# Fitting a nanobody to a sesame RPP13-like protein

The target was Sesamum disease resistance RPP13-like protein 3, possibly just one domain of it: MGGIGKSTLPREVYNHVDVAARFECRAWAAVSREFNPKEIIKSLMLQLLDREEKREMLEIMEKSDLQNVKNMLHQQLQGKRYFIVLDDVWQEEAWESLTGAFPDEEAYIEM

The starting binder was a 115-residue nanobody: QVQLVESGGALVQPGGSLRLSCAASGFTVSGRNARWYRQAPGKEREWVAGMYPKYRVNSYEDSVKGRFTISRDDARNTVYLQMNSLKPEDTAVYYCNVEYDRDYWGQGTQVTVSS

Modelled complex:
Amino acid sequence: MGGIGKSTLPREVYNHVDVAARFECRAWAAVSREFNPKEIIKSLMLQLLDREEKREMLEIMEKSDLQNVKNMLHQQLQGKRYFIVLDDVWQEEAWESLTGAFPDEEAYIEM
Amino acid sequence: QVQLVESGGALVQPGGSLRLSCAASGFTVSGRNARWYRQAPGKEREWVAGMYPKYRVNSYEDSVKGRFTISRDDARNTVYLQMNSLKPEDTAVYYCNVEYDRDYWGQGTQVTVSS
């Protein structure tokens, strides 16, 4: 089970005012052994969107394949400084399935 | 006064093609979510295709994927549904939906696929 693999990044660091000041948006997703990339992206998107945007996003995501769902997250993060935590990622395959979902450069991604 | 008017519905043989148009007046379709729905007699209206510019996503219901294409012409302020390889089960009234300050709908255009 993944009980020993919880993130070592203290939640206090993630919530610290300096992180909030440096990054325009932040999100934290727990990754289970039954890795589901659409569910991971859904979890991240729910943290990045306001209430009305969430409703629209859920409608679109339900009707979209994984590549479209990855494009949705990519577009949401494009041009923003973002700080993403993917808690308890065990395998390279899990990360590889998310290829293309995260824009380069203006980002911090912790695993 | 916002209005959507669908056109292009017709009677066609199986395997044929049609292009439906959804012309908008009173607002611009550019950058707005647009969808096509259809309703066969005695059935509930079902979603067919959607265009979501914010995410650069076009999505399709499984039974039409690969056969139908949603598109937009900003100069004509019109949303399209290109329908290829039509089947009898595609027979329905097709409705255009566009989000502006609320959801707007056209009156529908009849597509009939029959030998």

The site was mostly helical, with a hydrophobic patch (Met45, Ile60, Met72), an acidic stretch (Glu53, Glu56, Glu59) and polar residues including Lys63, Asn68 and Gln75. The nanobody met it mainly through its CDR2 loop. Numbering runs sequentially along each chain, not by an antibody scheme. All structures and binding effects here came from computation, not measurement.

## CDR2 and the hydrophobic patch

Round 1 introduced Y55H and V57Y, and this form was predicted to perform far worse than the starting design, the first incumbent. Binder Tyr55 had rested against the target's Met45, Ile60 and Met72, and binder Val57 against its Asn68. The mutant could not be placed reliably. Histidine may have covered the patch poorly, or the new tyrosine may have been too bulky.

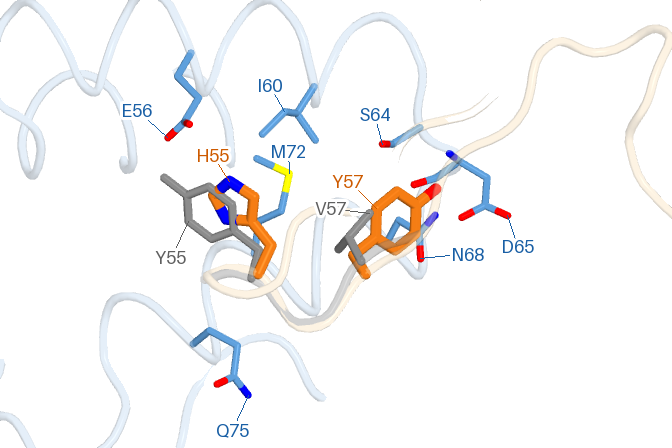
Y55H and V57Y overlaid on the earlier pose near target Ile60, Asn68 and Met72, with old side chains gray, new ones orange and target residues blue. These views use one predicted model apiece and draw its polar contacts as dashes; the discussion ignores those that don't recur across predictions.

In round 2, the complex bearing R35D and Y52I was modelled as far looser than the incumbent's. Binder Arg35, in CDR1, had formed a salt bridge with target Glu59, while binder Tyr52 lay against target Ile60. The new geometry was uncertain, and the charge reversal could not be separated from the loss of the ring.

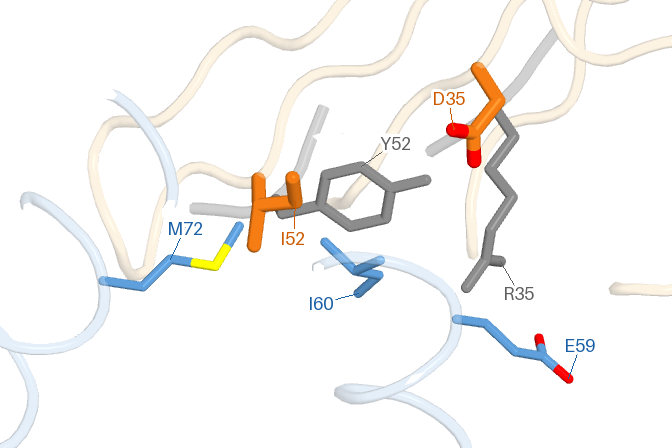
R35D and Y52I with target Glu59, Ile60 and Met72.

After K54H and S59Y in round 3, predicted binding was far worse than the incumbent's. Binder Lys54 had paired with target Glu53, and binder Ser59 had hydrogen-bonded to target Ser64. No dependable structure emerged, but mostly neutral histidine is a poor salt-bridge partner, and tyrosine needs much more room than serine.

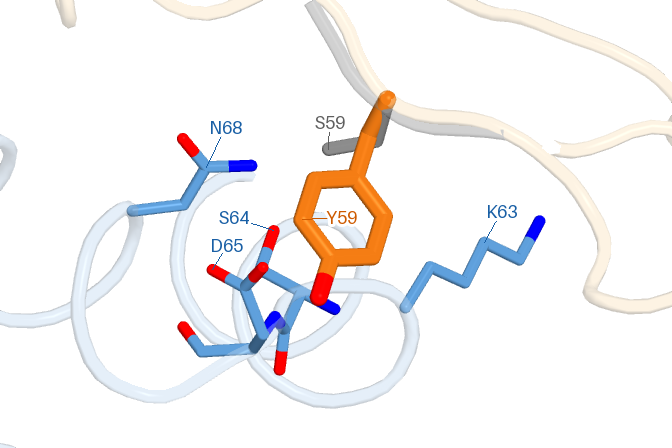
S59Y overlaid near target Lys63, Ser64 and Asn68.

Round 4 installed Y52R alone, and the design was predicted to be a far inferior binder. Its position on the target was unresolved. Target Ile60 presumably suited a flat aromatic ring better than a flexible, charged side chain.

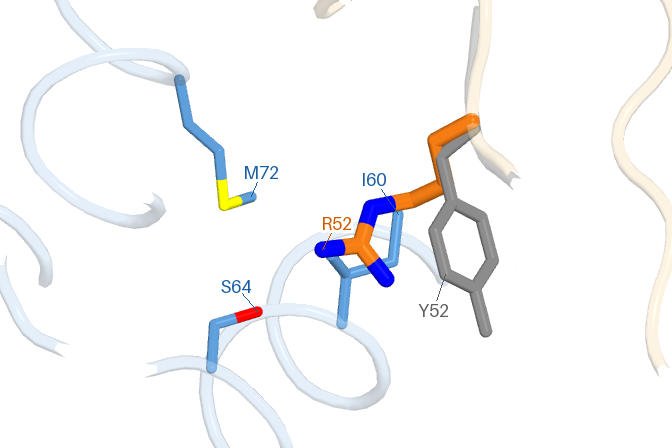
Y52R overlaid near target Ile60, Ser64 and Met72.

Round 5's Y55V was expected to weaken binding greatly. The model gave no trustworthy contacts, but hydrophobic character alone was evidently insufficient. Valine was probably too short to span the target's Met45, Ile60 and Met72 as tyrosine had.

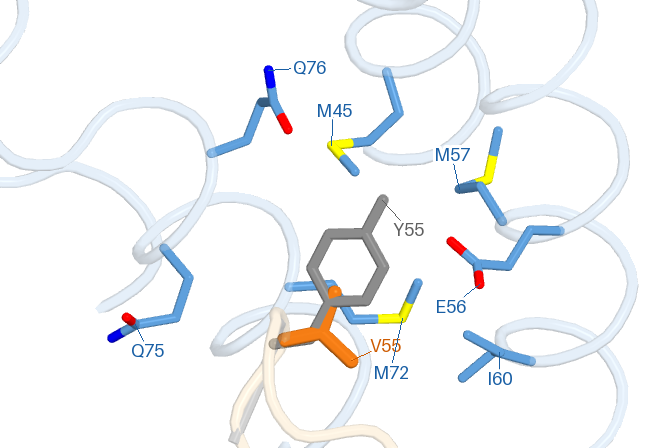
Y55V overlaid near target Met45, Ile60 and Met72.

## The acidic stretch and its neighbors

In round 6, the form with Y52R and E99S performed far worse than the incumbent in the predictions, with no clear placement. Binder Glu99, in CDR3, had sat near the like charge of target Glu56. Any relief from removing that charge failed to offset arginine at position 52, already costly alone.

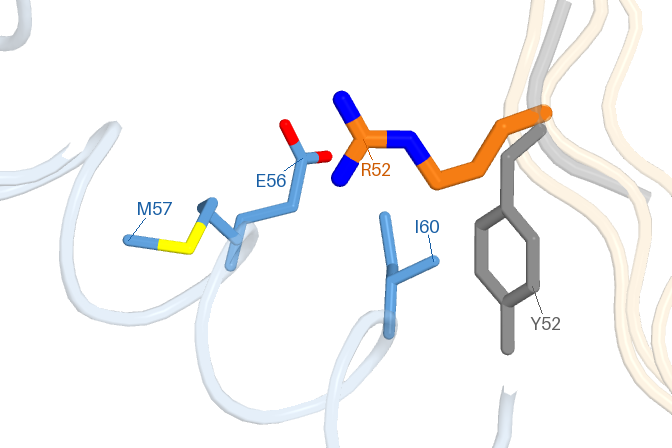
Y52R overlaid near target Glu56, Met57 and Ile60.

Round 7 combined Y52K and S59D, giving a complex computed to be much looser. The binder gave up its ring against target Ile60 and its hydroxyl beside target Ser64. Charged groups are costly to strip of water, a plausible cause, though where these settled remained unclear.

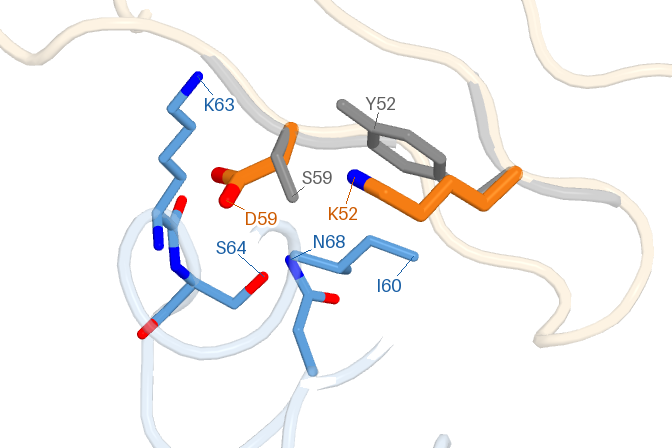
Y52K and S59D overlaid near target Ile60, Lys63 and Ser64.

Modelled binding after round 8's R35K and K54Y fell far below the incumbent's. Both binder positions had made salt bridges, to target Glu59 and Glu53 respectively. Lysine kept the charge with less reach, while tyrosine removed it. Without a reliable structure or separate tests, neither could be singled out.

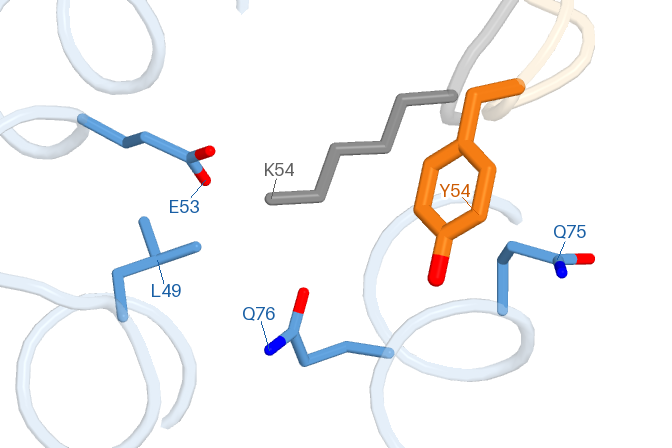
K54Y with target Leu49, Glu53 and Gln76.

With Y52F and Y55N installed in round 9, the design was predicted to be a roughly equivalent binder. It sat differently, however. Binder Phe52 left target Ile60 for Asp50, Glu52 and Glu53, while binder Asn55 hydrogen-bonded to the target's Glu53 and Gln76 and touched its Met57. These contacts may have compensated for leaving the hydrophobic patch. The incumbent stayed.

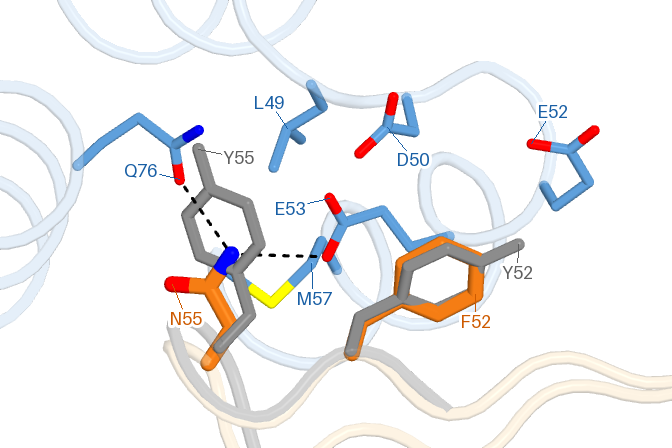
Y52F and Y55N near target Asp50, Glu53, Met57 and Gln76, with the old binder laid onto the new pose.

Round 10's K54R and N58T were expected to improve binding, and both were carried forward. Binder Arg54 kept the salt bridge to target Glu53 and lay against that residue, adding a bridge to the target's Glu56 and a hydrogen bond to its Gln76. Binder Thr58 retained a backbone hydrogen bond to target Asn68, although binder Ser59 lost its bond to target Ser64. Arginine's broad guanidinium group can engage several partners at once, which may explain the gain, but neither mutation was tested alone.

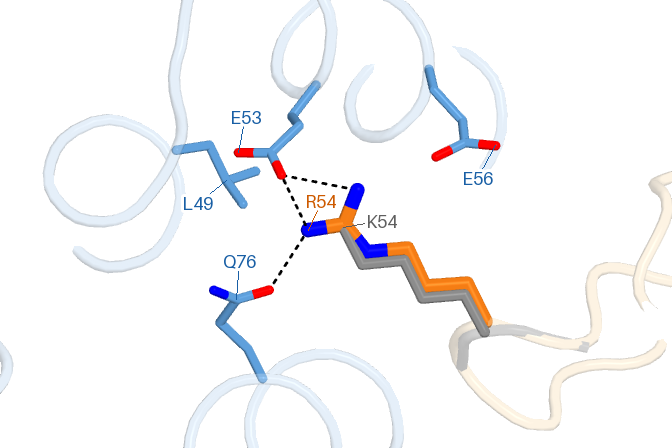
K54R with target Glu53, Glu56 and Gln76.

Round 11 brought R54H and V57N, a form predicted to perform far worse than the new incumbent. It had no well-defined position on the target. Histidine probably could not sustain binder Arg54's salt bridges, while asparagine replaced the nonpolar surface that had met target Asn68.

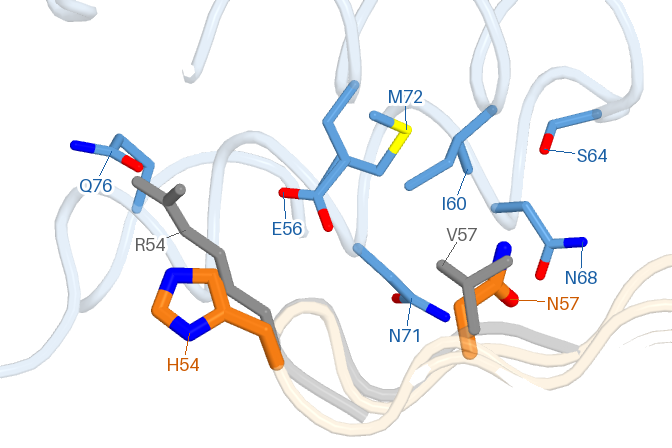
R54H and V57N overlaid near target Glu56, Asn68 and Gln76.

The complex bearing round 12's Y55Q and R56T was modelled as far looser, and its arrangement was uncertain. Glutamine removed the binder's ring from the hydrophobic patch. Threonine shortened binder Arg56, which had leaned on target Gln75 and hydrogen-bonded to it. Either loss could have mattered.

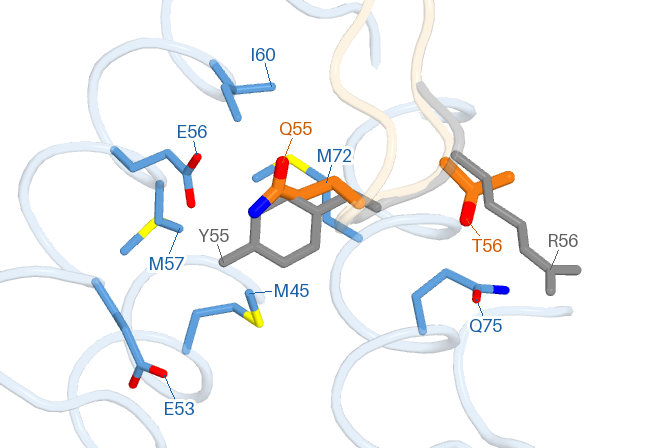
Y55Q and R56T overlaid near target Met45, Ile60, Met72 and Gln75.

After N33D and Y52M in round 13, computed binding was far worse, with no convincing placement. Binder Asn33 had hydrogen-bonded to target Glu56, which aspartate would be expected to repel. Methionine, though hydrophobic, may also have been a poor substitute for the rigid ring on target Ile60.

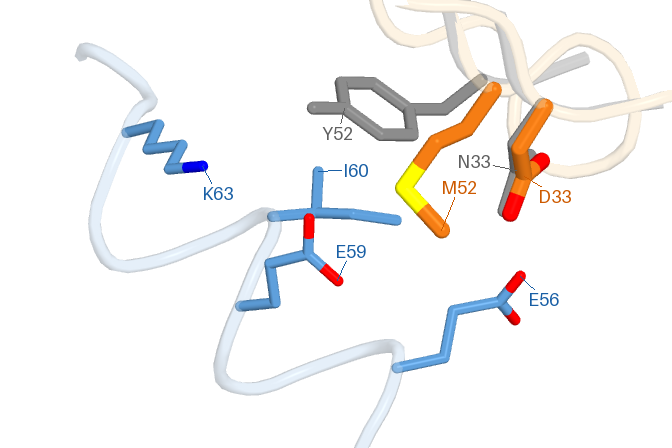
N33D and Y52M overlaid near target Glu56, Glu59 and Ile60.

## Around the target's Lys63 and Asn68

With R35E and S59T installed in round 14, the design was predicted to be a superior binder and became the incumbent. Binder position 35 changed partners: arginine had bridged to target Glu59, whereas glutamate bridged to target Lys63. Binder Thr59 kept the hydrogen bond that serine had by then made to that lysine's backbone, and also nestled against the residue. Binder Arg54 lost its bridge to target Glu56.

With both charges within reach, position 35 could apparently pair either way, while threonine's methyl group offered extra surface. Their shares of the gain were unknown. Round 2 had also put an acid at 35, but a shorter one, and alongside the loss of binder Tyr52.

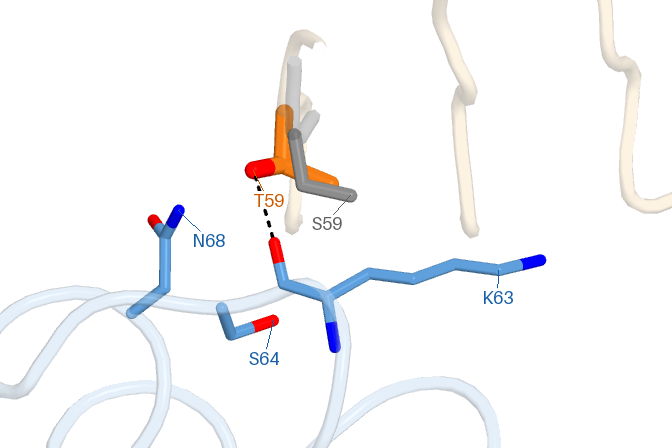
S59T with target Lys63, Ser64 and Asn68.

Round 15's V57I was expected to improve binding, and it was kept. Binder Ile57 still touched target Asn68 and now reached target Met72, suggesting that one extra carbon filled space at the edge of the hydrophobic patch. Its neighbors adjusted too. Binder Arg54 regained its bridge to target Glu56, and binder Thr59 gained contact with target Ser64 while losing its hydrogen bond to the backbone of target Lys63.

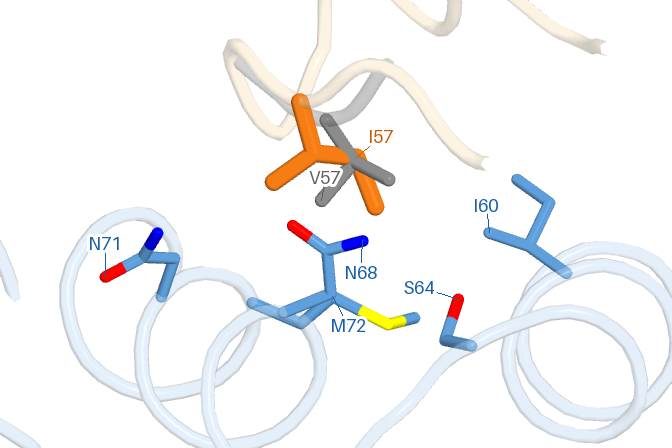
V57I with target Ile60, Asn68 and Met72.

## The middle of CDR2

In round 16, the form with R54H and R56T was predicted to perform far worse than the incumbent. Binder Arg54's links to target Glu53, Glu56 and Gln76 disappeared. Both new side chains merely grazed target Gln75, where binder Arg56 had rested. Lost reach and lost positive charge were the likely causes.

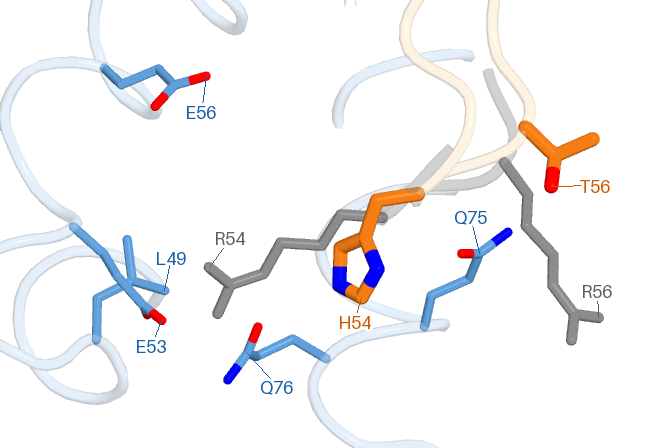
R54H and R56T with target Glu53, Glu56, Gln75 and Gln76.

Round 17 paired R54M with Y55E, and the complex was computed to be far looser. Its contacts could not be established. Methionine cannot form salt bridges with the target's glutamates, and binder Glu55 would have brought negative charge to a hydrophobic patch beside those acids.

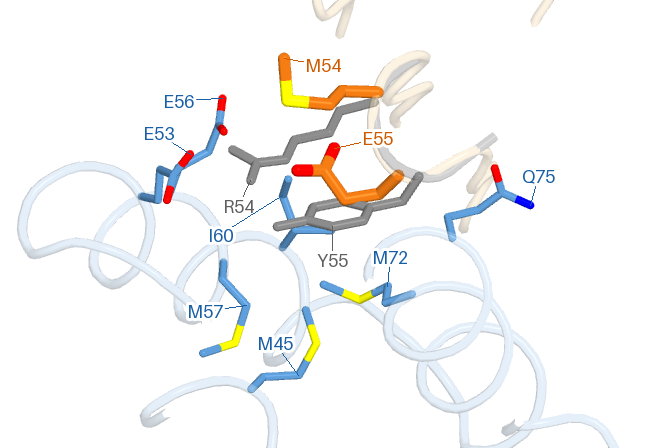
R54M and Y55E overlaid near target Glu53, Glu56, Ile60 and Met72.

Predicted binding after round 18's Y52L and Y55W was far worse than the incumbent's, with no secure fit. Both replacements for the binder's tyrosines were hydrophobic, which pointed to shape: leucine may have covered target Ile60 poorly, or tryptophan may have crowded the patch.

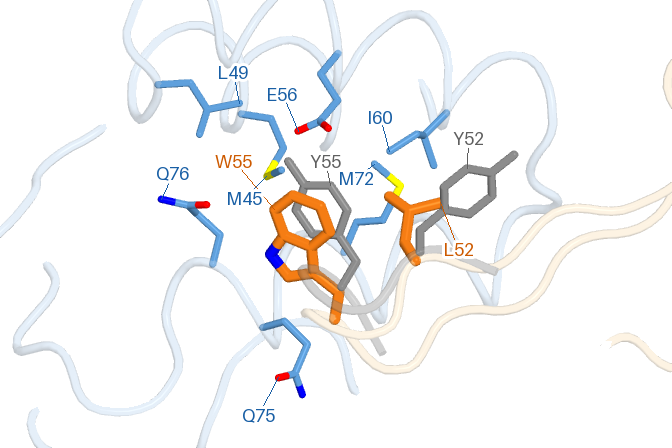
Y52L and Y55W overlaid near target Met45, Ile60 and Met72.

## The whole interface

The best design carried R35E, K54R, V57I, N58T and S59T, and was predicted to bind far better than the start: QVQLVESGGALVQPGGSLRLSCAASGFTVSGRNAEWYRQAPGKEREWVAGMYPRYRITTYEDSVKGRFTISRDDARNTVYLQMNSLKPEDTAVYYCNVEYDRDYWGQGTQVTVSS

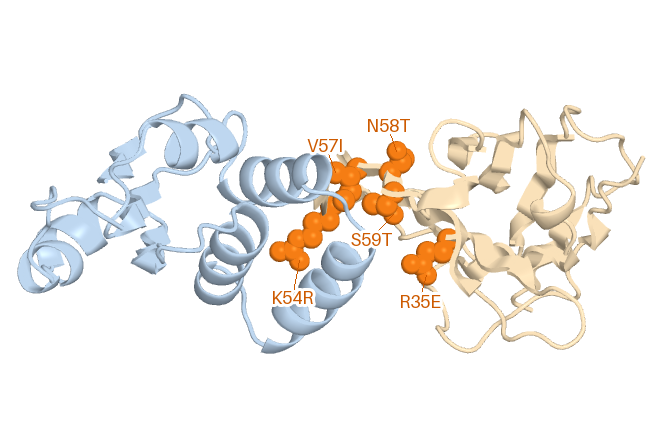
The final complex, with the target pale blue, the binder pale orange and side chains that differ from the start as orange spheres.

This interface was modelled with confidence. Beyond CDR2, the binder's framework set Trp47 against target Lys63 and paired its own Lys65 with target Asp65, while binder Arg102 in CDR3 bridged to target Glu59.

The predictions favored a binder with tyrosines at 52 and 55 over the hydrophobic patch, and isoleucine at 57 reaching target Met72. Around that core they favored complementary charges: binder Arg54 facing target Glu53 and Glu56, and binder Glu35 facing target Lys63. Those arrived with threonines at 58 and 59 respectively, so the evidence supported them as pairs.

The clearest things to avoid were arginine at 52 and valine at 55. Every variant that removed the positive charge at 54 also fared badly, though always with a second mutation. The only design to replace either tyrosine without a large predicted loss sat differently on the target, so within this pose the predictions favored keeping both rings and refining reach and charge around them.